# A nanobody against ribonuclease P protein subunit p14

The surface we looked at was a stretch of β-strands, with neighbouring helices and loops, on ribonuclease P protein subunit p14 from Gadoidei. A nanobody of 115 residues covered it. All the structures and binding effects here were computational predictions, and none was measured in a laboratory.

Target sequence: MQPAIFERVVVKNSPVYQYMKVSLVLEHVQTKLTAVELKHLITTGLKSLYGEVGAAFPFDLLTFEEDTLTAVLRVYSRGLVRLWSSLTLLGFFQQQRCAFRVLQVSPYLLSLTGNSRDLTLD

Starting nanobody: EVQLVESGGGLVQAGESLRLSCAASGSIANAAEVGWYRQPPGKQREGVAAIDDRGYIMYAESVKGRFAISKANAKNTVYLQMNSLRPEDTAVYYCKVILDYRTYWGQGTQVTVSS

Folding the sequences together gives this model.
Amino acid sequence: MQPAIFERVVVKNSPVYQYMKVSLVLEHVQTKLTAVELKHLITTGLKSLYGEVGAAFPFDLLTFEEDTLTAVLRVYSRGLVRLWSSLTLLGFFQQQRCAFRVLQVSPYLLSLTGNSRDLTLD
Amino acid sequence: EVQLVESGGGLVQAGESLRLSCAASGSIANAAEVGWYRQPPGKQREGVAAIDDRGYIMYAESVKGRFAISKANAKNTVYLQMNSLRPEDTAVYYCKVILDYRTYWGQGTQVTVSS
């Protein structure tokens, strides 16, 4: 009898994500950017750094606040470093300079939204 | 735009159960996440439970095994079954939905657990 077999099947439903709260800083602060354009920009960064095969590990854009250019991204845990590296190396959007700032990383979305003080850096 | 209304809160004694409901004014079938948060007296809001769009369920460690979250898409309603309640579960409970890249919050329902 191997009760671990049943337990391991149940564990396949456990959360395996990482969540990143990020902000996009643009050279021209008046530039408008939609959620679709942000997703495309991040996808471009992944493809640029890791090619089409590496970019096959998807991320999800969960929220995007257009006024502050703040977003929450979801990615499988094994894709976190890949996503983070791509964001760090992105430097241009539509021929203007840009930079992503990673504000918070957590395996649980619950902790991102419940602690605003961890998001306020001096 | 989606409006969320929580219900089912109240005053109970330790060890009892409550079931919270969160009624959404529109479809939540495609929500990226539905969840429950709480704000204990004098403390910051903290996450309690969530279900994402892939069916993953997350719980705060303090409520694992006692609370159960569920979503009824046909009723546009999110539930939180709270069993074996403790005085430290006393808080205002808020429903949260992430839909179309936006976060929506309910007004909250008070849960008070007396010893």

Numbering ran sequentially along each chain, without an antibody scheme. Every substitution was in the nanobody, and each mutant was compared with the parent sequence, meaning the best design so far.

## D52N/M58E

We began in CDR2, where D52 formed a salt bridge with target R74, and M58 only grazed target Y19, Y108, L109 and L110. Modelling placed D52N/M58E above the parent sequence.

N52 gave up the bridge and made little contact. E58, however, settled against target Y108 and L110 and hydrogen-bonded to the backbone of L109 and L110. A carboxylate can accept bonds from backbone amides, which plausibly helped, although the two substitutions were not separated. This mutant became the parent sequence.

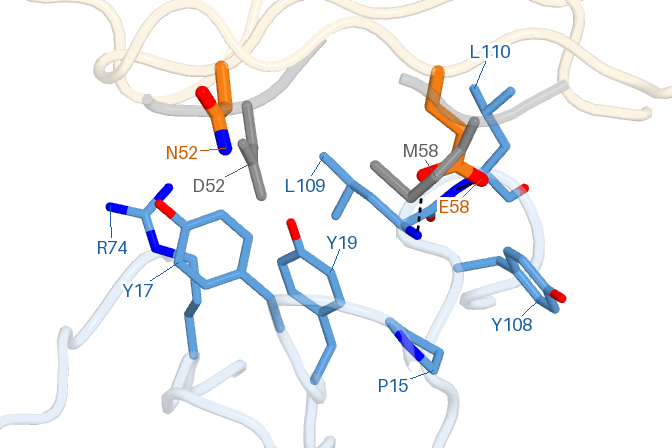
D52N/M58E near target Y17, R74, Y108, L109 and L110, with old side chains gray, new ones orange and target residues blue. Throughout, dashed lines are the polar contacts of just the one model drawn; the text goes by what most predictions agree on, which may be fewer bonds.

## Y101Q

In CDR3, Y101 lay against target A35, L61 and T63, with a backbone-to-backbone hydrogen bond to target F64. Compared with the parent sequence, Y101Q was computed to be negative for binding.

Glutamine kept everything except the contact with A35. The broad aromatic ring probably covered this largely nonpolar patch better.

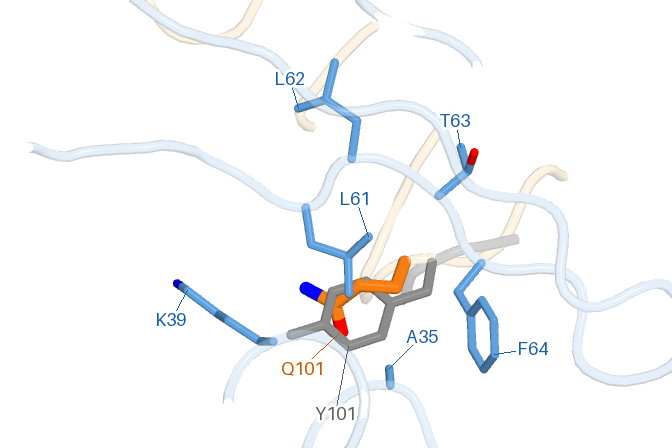
Y101Q beside target A35, L61, T63 and F64.

## R54I/T103D

R54, in CDR2, formed a salt bridge with target D60 and a hydrogen bond with target Y76, despite lying near the positive target R74. T103, in CDR3, just brushed target T63. According to the prediction, R54I/T103D bound worse than the parent sequence.

I54 rested on target Y17, while D103 stayed peripheral. Losing arginine's polar bonds was the likelier cost, though the added charge at 103 could have contributed.

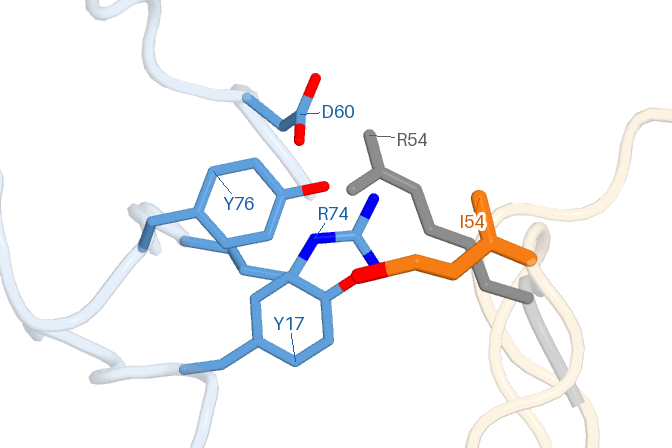
R54I among target Y17, D60, R74 and Y76.

## D53Y/Y59F

Also in CDR2, D53 paired its charge with target R74, and Y59 skimmed target L110. D53Y/Y59F weakened predicted binding.

Y53 leaned on R74 without offering a countercharge, and F59 remained marginal. Nanobody Y56 picked up target V16, but nanobody R54 lost its bridge to target D60. Disruption of this charged cluster seemed the likely explanation.

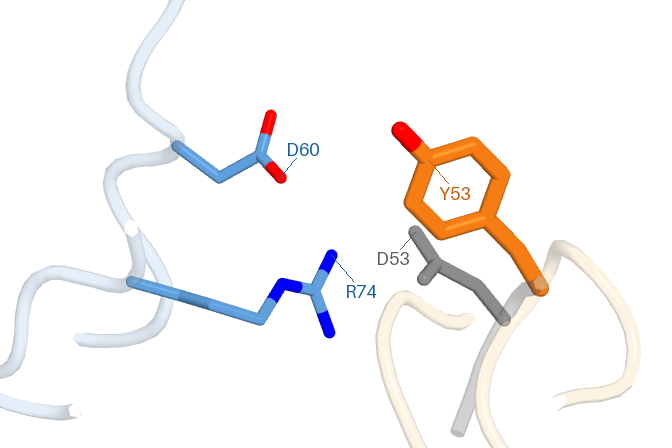
D53Y near target D60 and R74.

## Y101E

Here glutamate replaced the tyrosine that covered target A35, L61 and T63. Against the parent sequence, the predicted outcome for Y101E was a loss.

E101 kept L61, T63 and the backbone bond, and added a salt bridge to target K39. Nanobody R54 also gained a hydrogen bond to target Y17. Yet A35 was left behind, as with glutamine, and the new bonds apparently could not make up for the ring.

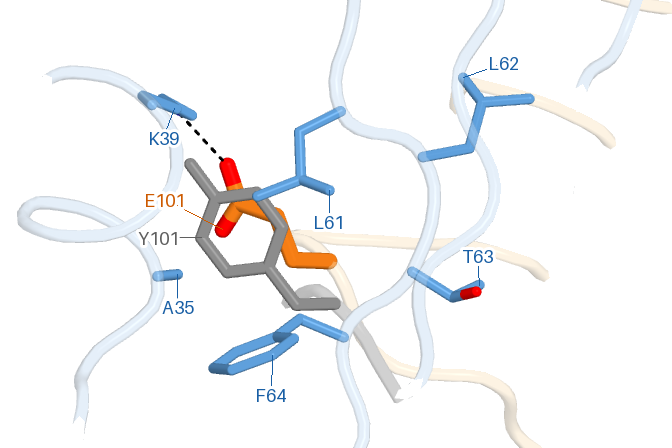
Y101E beside target A35, K39, L61, T63 and F64.

## E33S/Y101P

E33, in CDR1, rested on target L109, while Y101 had its CDR3 patch and its bond to target F64. Modelling put E33S/Y101P far below the parent sequence.

Both new residues made only faint contact, and the F64 bond vanished, consistent with proline's lack of an amide hydrogen. Some contacts appeared elsewhere, but nanobody R54 lost target D60 and nanobody Y56 lost target Y17. Either substitution could have driven this rearrangement.

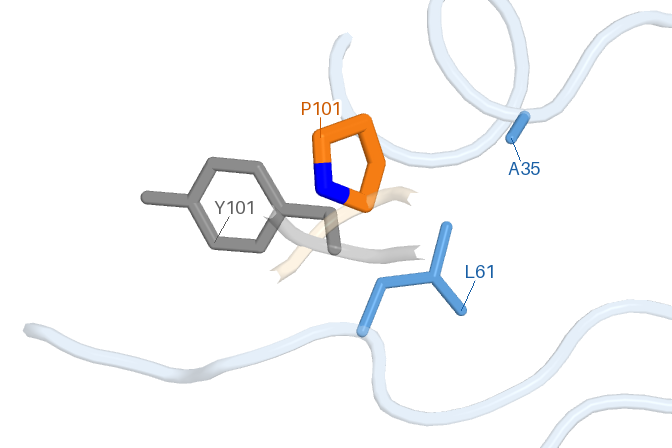
Y101P near target A35 and L61, with the old binder laid onto the new pose.

## A50M/R54L

A50, in CDR2, sat against target L110, and R54 bonded to target D60 and Y76. Computed against the parent sequence, A50M/R54L was strongly negative for binding.

M50 reached target L109 as well as L110, and L54 lay on target Y17. Again a hydrophobic residue had displaced arginine's polar bonds, though added bulk at 50 may have shared the blame.

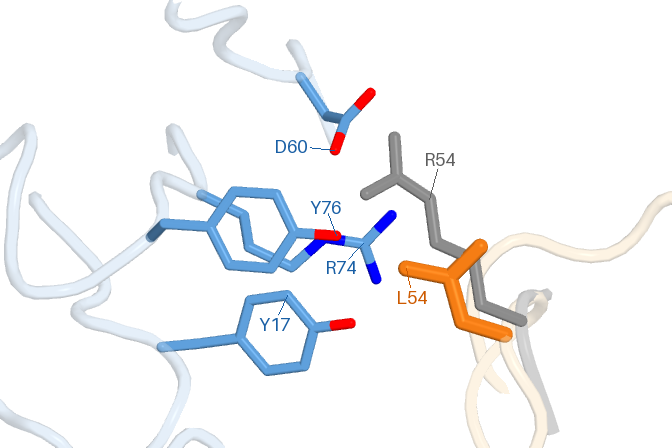
R54L among target Y17, D60, R74 and Y76.

## N52D/E58V

N52 lightly touched target Y17, Y19 and R74, while E58 held the backbone of target L109 and L110. The prediction had N52D/E58V binding far worse than the parent sequence.

D52 recovered its bridge to R74 and hydrogen-bonded to Y17, and a few contacts formed elsewhere. V58, though, merely grazed target Y108. The backbone bonds at 58 thus appeared to matter more than a salt bridge at 52.

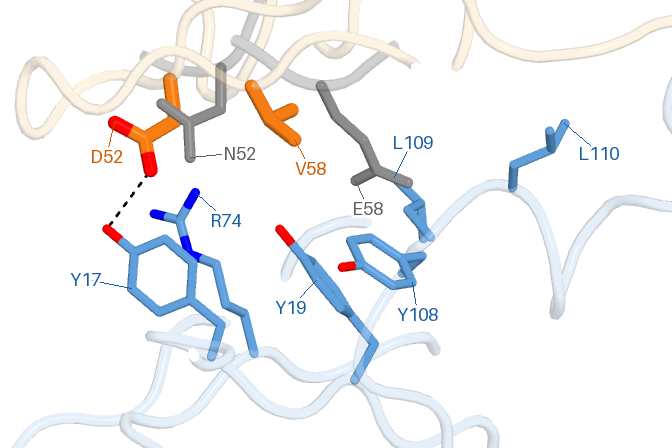
N52D/E58V near target Y17, R74, Y108, L109 and L110.

## A50W

This mutant put tryptophan in place of the small alanine against target L110. A50W was predicted to weaken binding.

W50 lost that contact and only brushed target Y19. Nanobody Y56 gained target V16, but nanobody E58 lost its bond to the L110 backbone. The large ring probably fitted poorly and disturbed its neighbour.

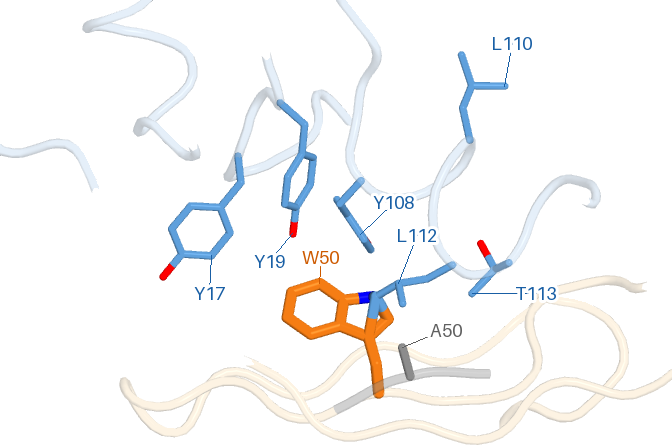
A50W near target Y19, Y108 and L110.

## E33R

Next, the charge was reversed at E33, which lay against target L109. Relative to the parent sequence, the computed outcome for E33R was a large loss.

The mutant could not be placed reliably on the target, so there were no contacts to interpret. Either arginine's length or its charge might have been responsible.

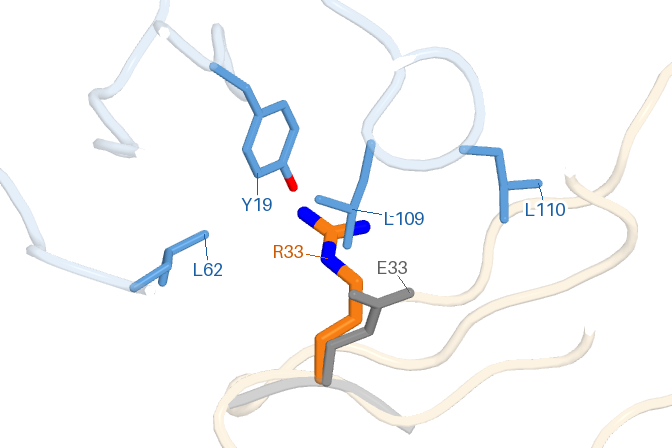
E33R near target Y19, L62, L109 and L110, with the variant laid onto the earlier design's pose.

## N52Y

N52 sat at the fringe of target Y17, Y19 and R74. Modelling ranked N52Y far below the parent sequence.

Y52 pressed against target L109 and hydrogen-bonded to the target L110 backbone. Meanwhile nanobody E33, R54 and Y56 lost their respective target partners L109, D60 and Y17. The ring seemed to win its contacts at its neighbours' expense.

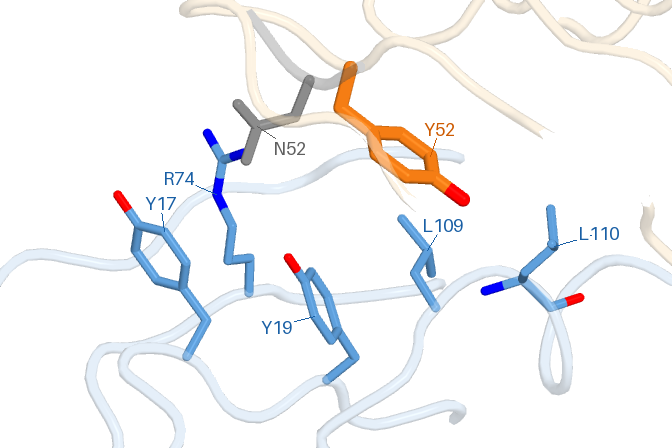
N52Y among target Y17, Y19, R74, L109 and L110.

## E58L

E58 lay along target Y108 and L110 and bonded to the backbone of L109 and L110. For E58L, the computed effect on binding was negative.

Leucine kept only Y108, although nanobody Y56 gained target V16. This single substitution supported the idea that the site, for all its leucines, needed a hydrogen-bond acceptor.

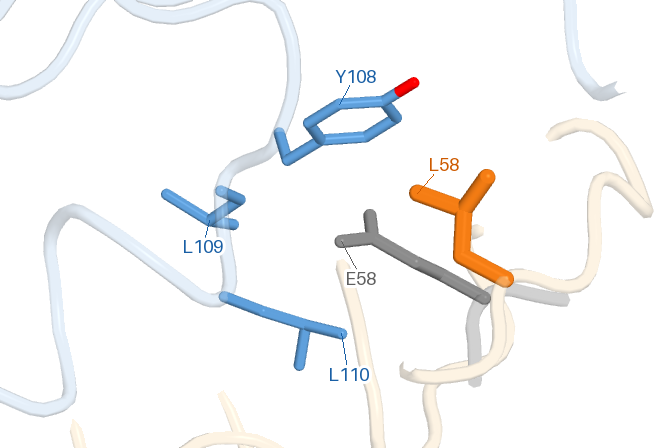
E58L beside target Y108, L109 and L110.

## Y56H

Y56, in CDR2, rested against target Y17. According to the prediction, Y56H bound about as well as the parent sequence.

Histidine kept that contact, suggesting that a smaller ring sufficed. With no clear gain, the parent sequence retained tyrosine.

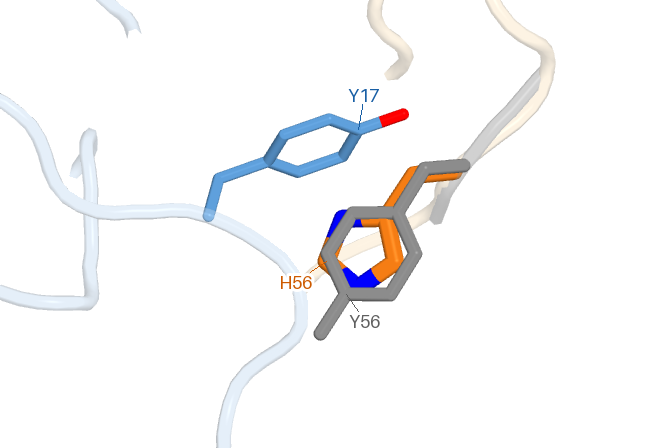
Y56H beside target Y17.

## E58V/Y101P

These substitutions replaced both E58, bonded to the backbone of target L109 and L110, and Y101, bonded to that of target F64. E58V/Y101P greatly weakened predicted binding.

No dependable arrangement of the complex emerged. Removing hydrogen bonds from two separate patches at once was a plausible cause.

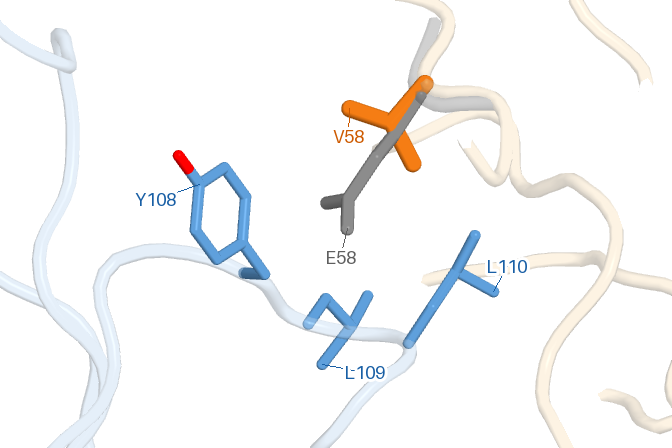
E58V near target Y108, L109 and L110, with the variant laid onto the earlier design's pose.

## E58G/Y101V

The same positions changed again, E58 beside target Y108 and L110, and Y101 over target A35, L61 and T63. Against the parent sequence, the predicted outcome for E58G/Y101V was a loss.

The nanobody shifted, bringing its N52 to target L109 and its R54 to target Y17. V101 kept the tyrosine's partners and added target L62, but G58 scarcely reached the target. The missing glutamate was the likelier cost, so valine's own merit stayed unresolved.

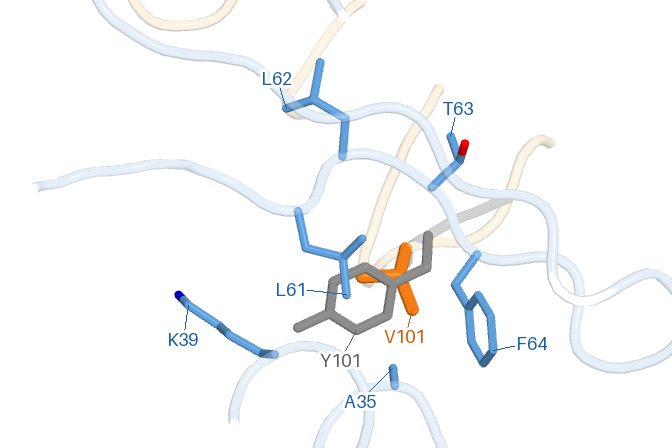
Y101V beside target A35, L61, L62, T63 and F64.

## A50S

Serine added a hydroxyl to A50, the alanine against target L110. Modelling placed A50S above the parent sequence.

S50 touched L110 only lightly, and nanobody Y56 gained target V16. Because that gain also appeared in poorer mutants, the contacts did not explain the improvement. A50S was carried forward.

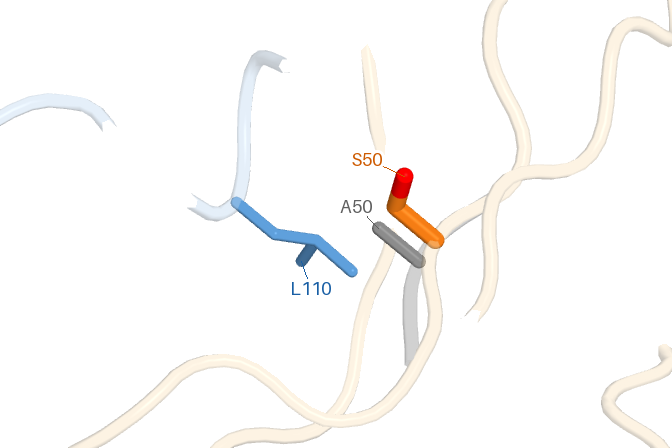
A50S beside target L110.

## What the predictions favored

The best design carried A50S/D52N/M58E. It ranked far above the starting nanobody, and its interface was predicted with confidence.

Final nanobody: EVQLVESGGGLVQAGESLRLSCAASGSIANAAEVGWYRQPPGKQREGVASINDRGYIEYAESVKGRFAISKANAKNTVYLQMNSLRPEDTAVYYCKVILDYRTYWGQGTQVTVSS

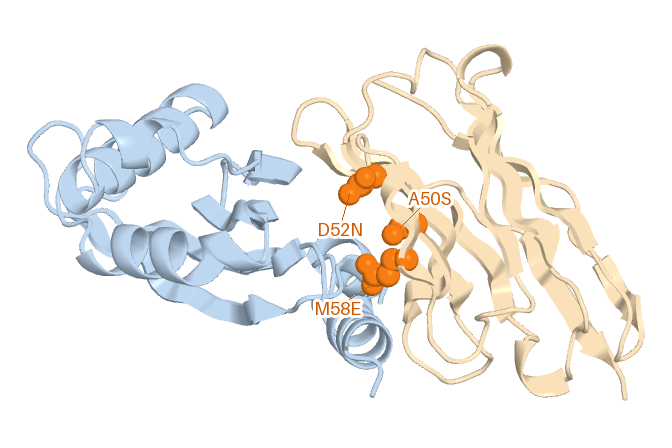
The whole final complex, with the target pale blue, the binder pale orange and the side chains that differ from the start as orange spheres.

In CDR2, the predictions favored glutamate at 58, accepting hydrogen bonds from the backbone of target L109 and L110. They also favored keeping nanobody D53 opposite target R74 and nanobody R54 opposite target D60 and Y76, although those two were only changed alongside other positions. Either tyrosine or histidine served at 56, against target Y17.

In CDR3, tyrosine at 101 suited target A35 and L61 while its backbone bonded to target F64. Nanobody E33, Y37 and I98 completed the interface against target L109, L110 and T63, respectively, with the latter two positions untested.

The predictions favored compact residues at nanobody positions 50 and 52, with serine and asparagine the best seen. They argued against bulky rings there, arginine at 33, aliphatic residues at 54 or 58, and glutamine, glutamate or proline at 101. Above all, they discouraged adding a contact at the cost of the hydrogen bonds and charge pairs around it.